Side-chain changes in a minibinder against a Pseudomonadota signal peptide protein

A lone tryptophan, carried on a helix, lay among the tyrosine-rich strands and loops of the binding site. The target was a signal peptide protein from Pseudomonadota, possibly a single domain of it, and the binder had 64 residues. All structures and shifts in binding came from computation, and none was measured.

Target sequence: MLRNMIVATTAAIIFPLPTFAAEFTFPPGSSVTGRSVTQLSTEWWQWAMSIPQETSPLRDSTGANCGTAQQGAVWFLAGGFGSSKIRRTCVVPANKPLFFPVVNMLYYPAKGNDTYTCGEAKAAAALNNESAIDLFVELNGVALQDVKRYRVASDKCFDIFERIQPELHPYKAYPSASDGYWILLKPLQRGRYTLKFGGRYNRESSAYGHLVQDIEYELIAQ

Starting binder sequence: MKKYRAIVMFNGLFQISAKADKLRELADKLDIDGKPYNPDDKEYLEKVFKKELNADRVKIEEIK

The predicted pose of the binder on its target:
């Protein structure tokens, strides 16, 4: 793999150290274990919506619920509902990629409604992310460059409730669609890591609402 | 053919919508209990739905 060499130059007294190319993420458009980031973004929403609100990783102020309903080859991390800084501690497997949205949006239909086509659902899910700003991802103080390149929209529309057990499935919520900035981290070696990520929508008093993500995880890889 | 659409935004994180033939039917489509005092008043319904759903914003529009 080609890397930019870090060179401490004698000519730059005030310059900060050069930032590395982000070696801790898979590039945009990657697939792992036969799953694209696009497929993972759909599965992430289905995972999040399969968990009761009381134990939701999105509502988790400490990280105590970060292991809830995790299955398969990729471990999911969550942002929040976008109000204040959230600090979490989470034990994660050292042998799995970690997947999370920096900011994202979901559209899904209300019960018993045929309100949008799949194309309209995708357009609705994309609305706020056209105006996303101040996007950041850092692992142990090392910043990911050009977070905007990680934008991913769902490919096929989906049923957001598909992962809920059949006896608890509230209704078929098709078409659902998602759009966001999604990061797939490479598996972490055993140890402790500080992961920070967030961003916001550049719209005040709009129909789209206000989202500010400011998430800090202490990850314990083991 | 549905005539009205309610668009409900939650925390800038997700959006849902519902359609109905008449304004007074939108509450049922959103699974809101009871009947609003002014079931055919768009601005009133937007305020009531925002409160009942704990939403950031509600917009009701006529579909042409």
């Amino acid at each position: 793999m080609l890397r930019n060499m870090i060179v401490a130059t004698t000519a730059a007294i005030i310059f900060p150290l050069p930032t590395f190319a982000a070696e801790f993420t898979f590039p945009p458009g990657s697939s792992v274990t036969g799953r694209s980031v696009t497929q993972l973004s759909t599965e992430w929403w289905q995972w999040a919506m399969s968990i009761p609100q009381e134990t939701s990783p999105l509502r988790d102020s400490t990280g105590a619920n970060c292991g809830t309903a995790q299955q398969g080859a990729v471990w999911f991390l969550a942002g929040g509902f976008g109000s204040s800084k959230i600090r979490r501690t989470c034990v994660v497997p050292a042998n799995k990629p970690l997947f999370f949205p920096v900011v994202n949006m979901l559209y899904y239909p209300a019960k018993g409604n045929d309100t949008y086509t799949c194309g309209e659902a995708k357009a609705a899910a994309a609305l706020n992310n056209e105006s996303a700003i101040d996007l950041f991802v850092e692992l142990n103080g090392v910043a990911l460059q050009d977070v905007k390149r990680y934008r991913v929209a769902s490919d096929k529309c989906f049923d957001i409730f598909e992962r809920i057990q059949p006896e608890l499935h509230p209704y078929k919520a098709y078409p659902s669609a998602s759009d966001g900035y999604w990061i797939l981290l490479k598996p972490l070696q055993r140890g402790r890591y500080t992961l920070k990520f967030g961003g916001r929508y550049n719209r005040e008093s709009s129909a789209y609402g206000h989202l500010v993500q400011d998430i800090e995880y202490e990850l314990i890889a083991q | 053919m549905k005539k009205y659409r309610a668009i409900v935004m939650f925390n800038g994180l997700f959006q849902i919508s519902a359609k109905a033939d008449k304004l007074r039917e939108l509450a049922d489509k959103l699974d809101i209990d009871g009947k609003p005092y002014n079931p055919d008043d768009k601005e009133y319904l937007e305020k009531v739905f925002k409160k009942e759903l704990n939403a950031d914003r509600v917009k009701i529009e006529e579909i042409k």

The binder's second strand paired with the target through backbone hydrogen bonds, from binder Leu13 to target Leu106 and from binder Gln15 to target Leu106 and Tyr108. Each design altered the binder and was compared with the parent sequence, meaning the best one up to that point.

The first design, S17E, changed a loop serine that hydrogen-bonded to target Tyr107 and Thr115 and, backbone to backbone, to Ala110. The model expected binding to be essentially unaltered. Glu17 kept the backbone bond, packed against Tyr107 and Tyr116 and hydrogen-bonded to the latter, while binder Arg5 lost contact with Tyr116. Gains and losses apparently cancelled, and the parent was retained.

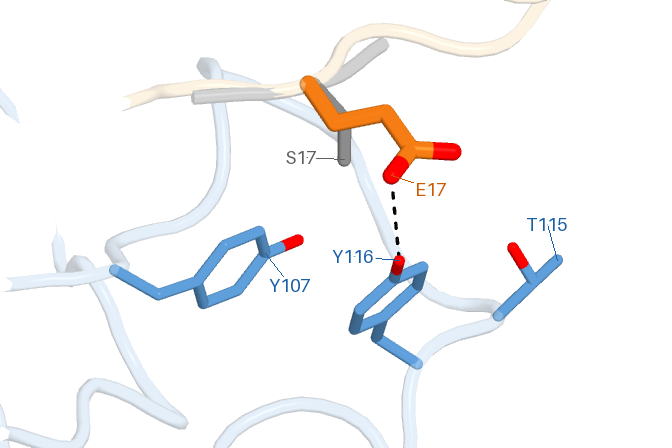
S17E beside target Tyr107, Thr115 and Tyr116, with the old side chain in gray, the new one in orange and target residues in blue. In every panel, a dashed line is a polar contact in that particular model; the text counts only contacts that most of the models share.

L13I+L30V altered the strand leucine resting on target Trp45 and Phe81, and a helix leucine that grazed Ala110. The binder was predicted to grip more loosely than the parent, and no reliable pose emerged. Both changes introduced branching next to the backbone, which may have crowded the paired strand or destabilized the helix.

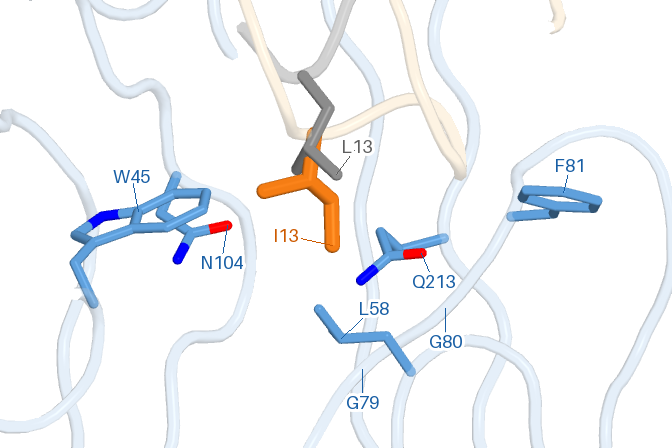
L13I with target residues including Trp45, Phe81 and Asn104.

M9I replaced a first-strand methionine lying against target Met105 and Tyr208. The prediction placed it level with the parent. Ile9 only brushed those residues, Leu127 and Ala207, and binder Asn11 lost contact with Phe81. Close packing here seemed dispensable, but the change was not adopted.

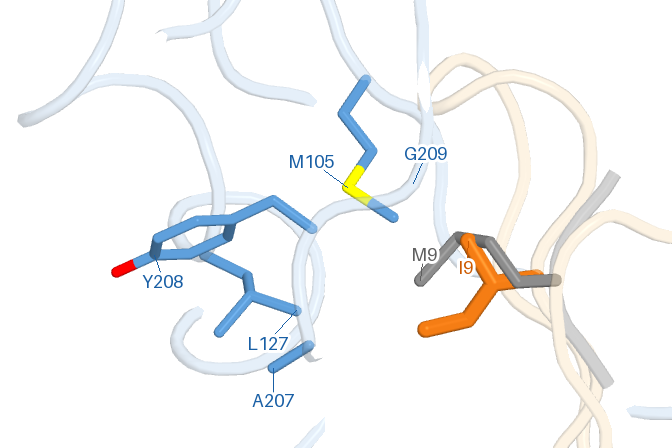
M9I near target Met105, Leu127, Ala207 and Tyr208.

N11Q lengthened a loop amide that sat against target Phe81. Swapping it in left an equally good predicted binder. Gln11 reached Gly82 as well, and binder Asp31 met target Lys111, but these additions evidently counted for little. The parent stayed in place.

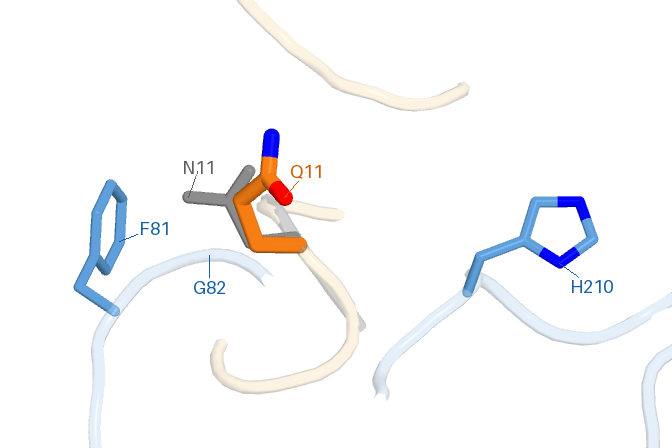
N11Q beside target Phe81, Gly82 and His210.

S17Y+L30Q put a large ring in place of the serine bonded to target Tyr107 and Thr115, and made the helix leucine near Ala110 polar. Versus the parent, this was probably the weaker binder, and the model could not place it with confidence. The ring may have been too bulky, or the glutamine may have disturbed the binder's fold.

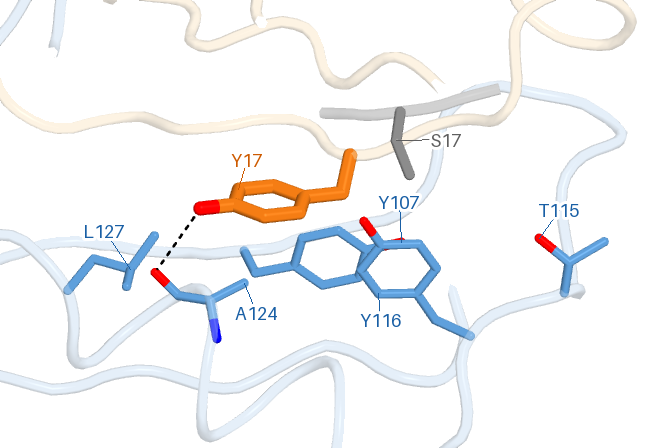
S17Y among target Tyr107, Thr115, Tyr116, Ala124 and Leu127.

S17F tested a ring at the same hydrogen-bonding position with no accompanying change. The model expected diminished binding and gave no dependable pose. Phenylalanine has no side-chain donor or acceptor, so it probably added bulk while leaving the target's nearby hydroxyl groups without a partner.

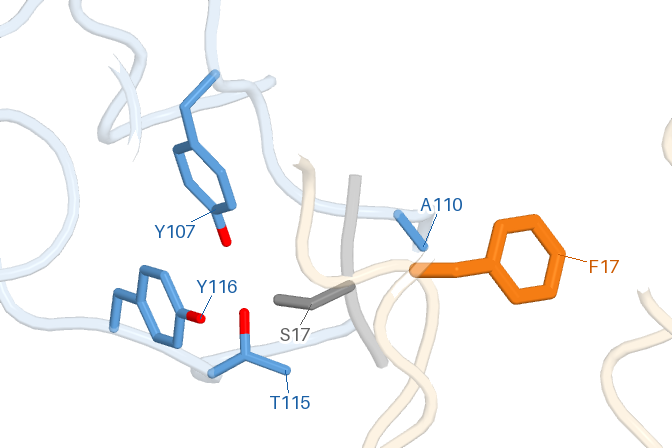
S17F, overlaid on the parent's pose, near target Tyr107, Ala110, Thr115 and Tyr116.

K19L exchanged a third-strand lysine, in contact with target Thr115, for a branched hydrocarbon. A looser grip was predicted, with the binder's position left uncertain. That contact alone did not explain the result, although a flexible, charged side chain may have suited this polar loop better.

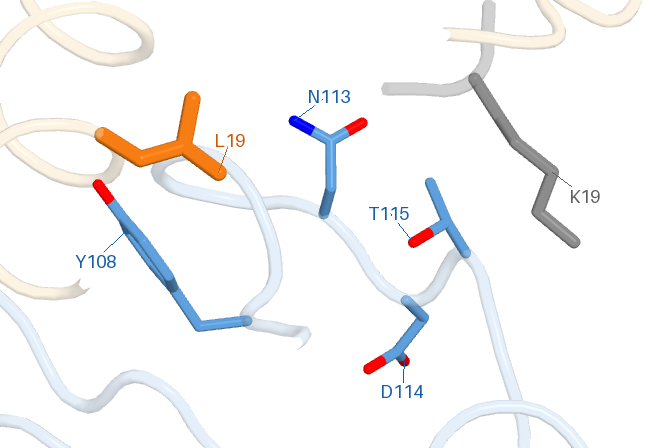
K19L, overlaid on the parent's pose, near target Tyr108, Asn113, Asp114 and Thr115.

G12A+F14L added a methyl group to a loop glycine that skirted target Asn104, Met105 and Leu211, among others, and shrank the phenylalanine lying on Leu106 and Tyr108. The computed result fell below the parent, without a trustworthy pose. Glycine permits turn geometries that alanine disfavors, and leucine might have covered the surface less well, so either could have been responsible.

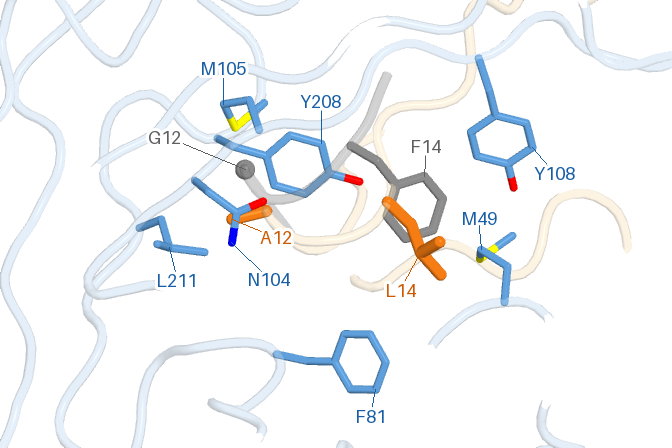
F14L and G12A with target residues including Phe81, Asn104, Met105 and Tyr108.

S17H+D56Y changed the serine bonded to target Tyr107 and Thr115, along with a fourth-strand aspartate at the fringe of Gly209 and His210. The pair left predicted binding about as strong as before and was not adopted. His17 packed against Tyr107, Tyr116 and Ala124, hydrogen-bonded to Tyr116 and bonded through its backbone to Asn113. Tyr56 stayed peripheral, and binder Arg5 lost Tyr116. Like glutamate, histidine seemed to compensate for serine with a new polar contact.

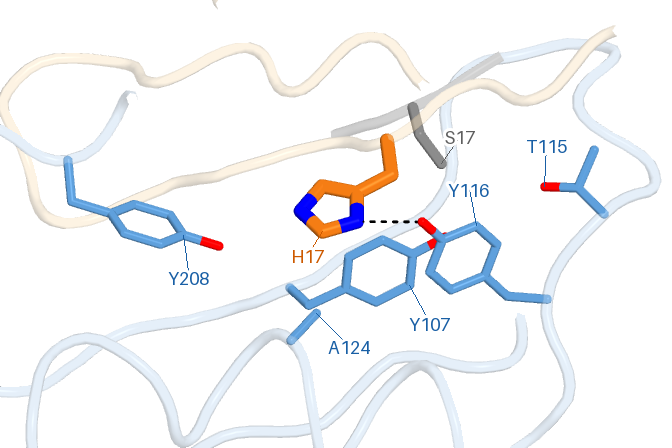
S17H among target Tyr107, Thr115, Tyr116, Ala124 and Tyr208.

S17V replaced the hydroxyl-bearing side chain beside target Tyr107 and Thr115 with a small, branched, nonpolar one. It was probably a weaker binder than the parent, and no convincing pose was found. Size alone therefore seemed not to govern position 17. The tolerated residues were all polar, and tyrosine may simply have held its hydroxyl too far out.

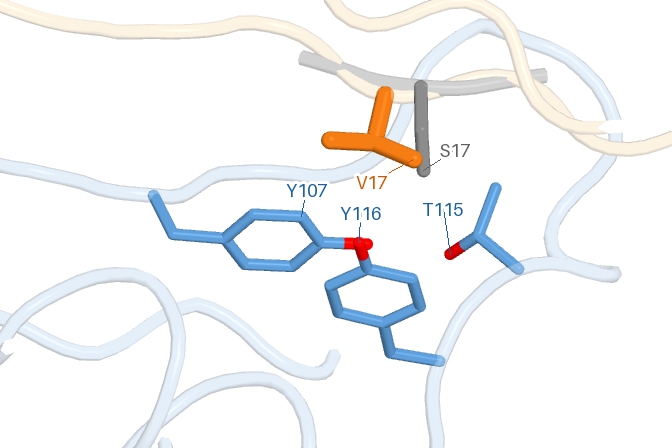
S17V beside target Tyr107, Thr115 and Tyr116.

L13Q put an amide in place of the strand leucine on target Trp45 and Phe81. The model expected improved binding, and this design became the parent. Gln13 kept the backbone pairing with Leu106, packed against Trp45 and Leu211, and hydrogen-bonded to Asn104 and the backbone of Gly82. Despite its aromatic neighbors, the pocket apparently offered polar partners that neither leucine nor isoleucine could use.

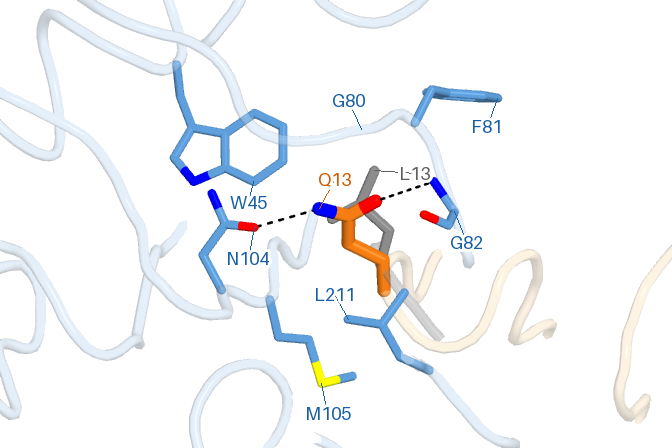
L13Q with target residues including Trp45, Gly82, Asn104 and Leu211.

F14M+I16Q changed the phenylalanine, by now resting on target Trp45, Phe81 and Leu106, and a loop isoleucine lying against Tyr108. The binder was predicted to grip far more tightly, and both changes were carried forward. Met14 kept the same hydrophobic partners, while Gln16 spread across Tyr108, Pro109 and Ala110 and hydrogen-bonded to the Pro109 backbone. Binder Gln15 gained a bond to the Ala124 backbone. Binder Ser17 traded its earlier bond to Tyr107 for bonds from its own backbone to Tyr107 and Asn113, and the Arg5 contact with Tyr116 and the Gln13 contact with Trp45 lapsed. Flexible methionine and the added amide may have let the segment settle more closely, but their contributions were not separated.

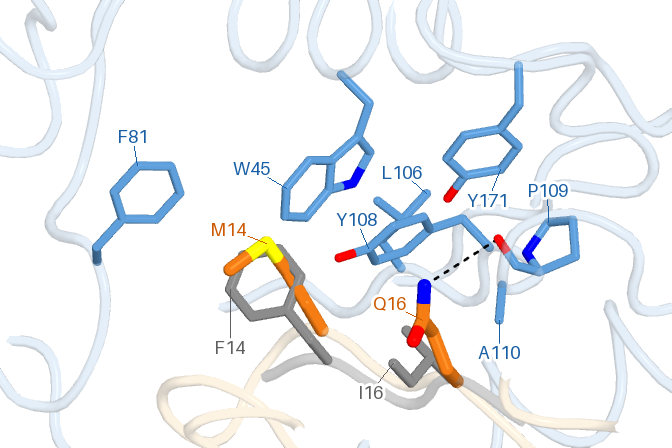
F14M and I16Q with target residues including Trp45, Phe81, Leu106, Tyr108 and Pro109.

Q15V+K29D altered the strand glutamine that lay on target Met105, Tyr107 and Ala124 and bonded to the Ala124 backbone, plus a helix lysine that touched Thr115 and bonded through its backbone to Asn113. The prediction placed it far below the parent. Val15 preserved the strand pairing and packed against Tyr107 and Tyr208, but no longer reached Met105 or Ala124. Asp29 hydrogen-bonded to Asn113, and binder Ser17 lost its newly gained backbone bonds. The missing glutamine was a plausible cause, as was a negative charge near target Asp114.

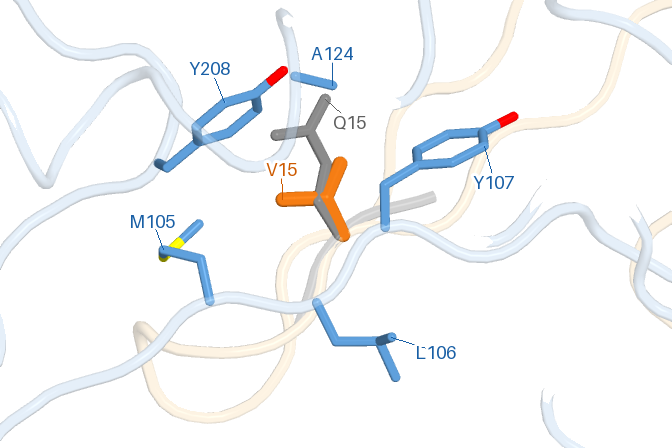
Q15V among target Met105, Leu106, Tyr107, Ala124 and Tyr208.

M14E+D31Y placed an acid where methionine met target Trp45, Phe81 and Leu106, and a ring where a loop aspartate met Lys111. These swaps left a much weaker predicted binder with no well-defined pose. Burying a carboxylate among nonpolar side chains is usually costly, although removing the acid beside Lys111 could also have contributed.

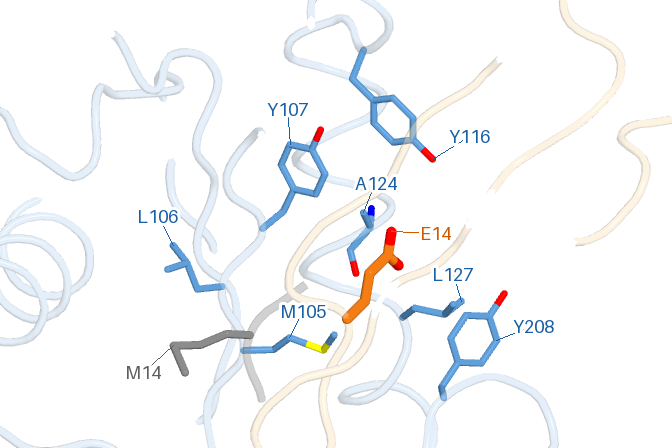
M14E, overlaid on the parent's pose, with target residues including Met105, Leu106 and Tyr107.

K29Q neutralized the helix lysine that contacted target Thr115 and Asn113. Versus the parent, it was probably the stronger binder, and it became the new parent. Gln29 still touched Thr115 but lost the backbone bond to Asn113. Elsewhere, binder Arg5 bonded to Tyr116, Gln13 bonded to the Gly80 backbone and Met14 reached Tyr108, while Gln15 lost Met105 and Gln16 lost its bond to Pro109. The local contacts did not explain the gain, which may have come from a small resettling of the interface.

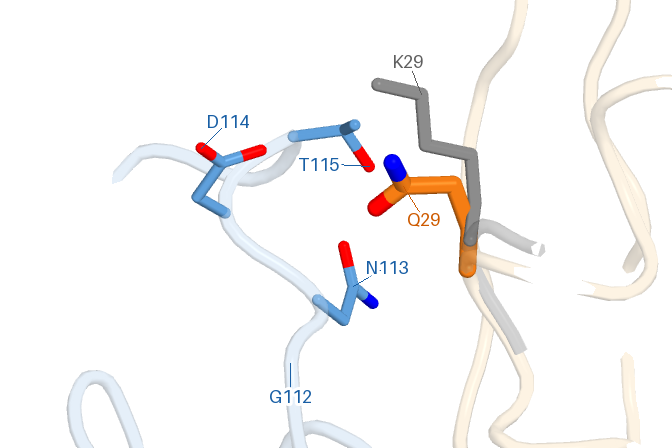
K29Q beside target Gly112, Asn113, Asp114 and Thr115.

I7Y enlarged a first-strand isoleucine that rested on target Tyr208. The model expected diminished binding, so the parent was retained. Tyr7 touched the same residue, binder Gln16 recovered its bond to Pro109, and binder Lys59 lost contact with Ala207. The ring found no new partner and may have nudged this edge of the binder away.

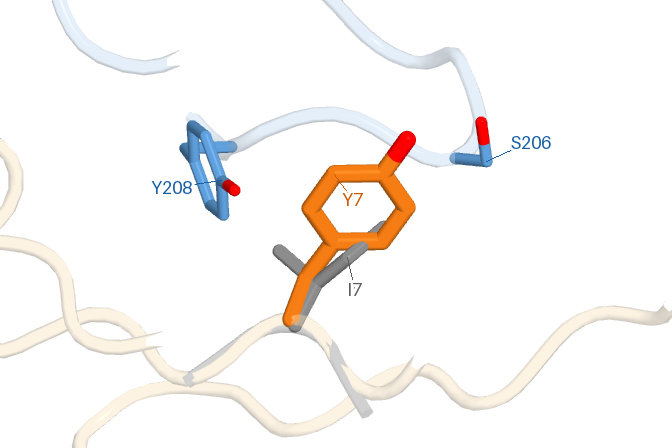
I7Y beside target Ser206 and Tyr208.

The best design overall carried L13Q+F14M+I16Q+K29Q. It was predicted to bind far better than the starting sequence, with a confidently modelled interface.

Final binder sequence: MKKYRAIVMFNGQMQQSAKADKLRELADQLDIDGKPYNPDDKEYLEKVFKKELNADRVKIEEIK

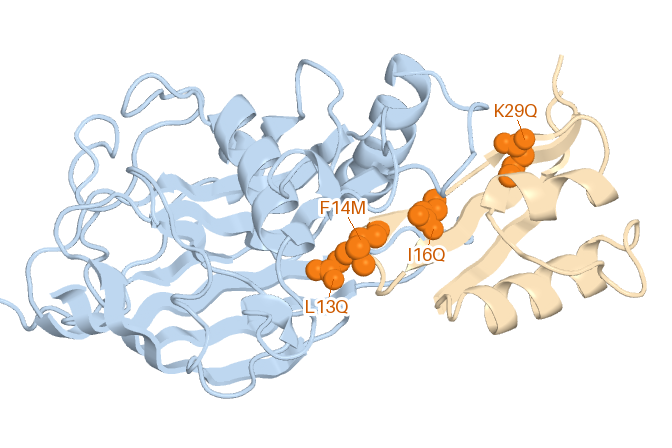
The final complex, with the target in pale blue, the binder in pale orange and side chains that differ from the start as orange spheres.

The predictions favored a binder strand paired with target Leu106 and Tyr108, with positions 13 to 17 carrying the core of the interface. Position 13 preferred an amide able to reach the backbone of target Gly80 and Gly82. The best design paired a flexible hydrophobic residue at 14, against Trp45, Phe81, Leu106 and Tyr108, with glutamine at 16, bonded to Tyr171. It kept glutamine at 15, reaching the Ala124 backbone, and a polar residue at 17, where glutamate and histidine were also tolerated. Around this core, the model favored a neutral amide at 29, isoleucine over tyrosine at 7, and lysine at 19, which in the final complex formed a salt bridge with target Glu120.

The clearest things to avoid were nonpolar side chains at binder positions 17 and 19. Acids at 14 or 29, valine at 15, isoleucine at 13, leucine at 14 and replacements of Gly12, Leu30 or Asp31 also appeared in designs predicted to bind more weakly, but only alongside a second change, so their individual costs remained uncertain.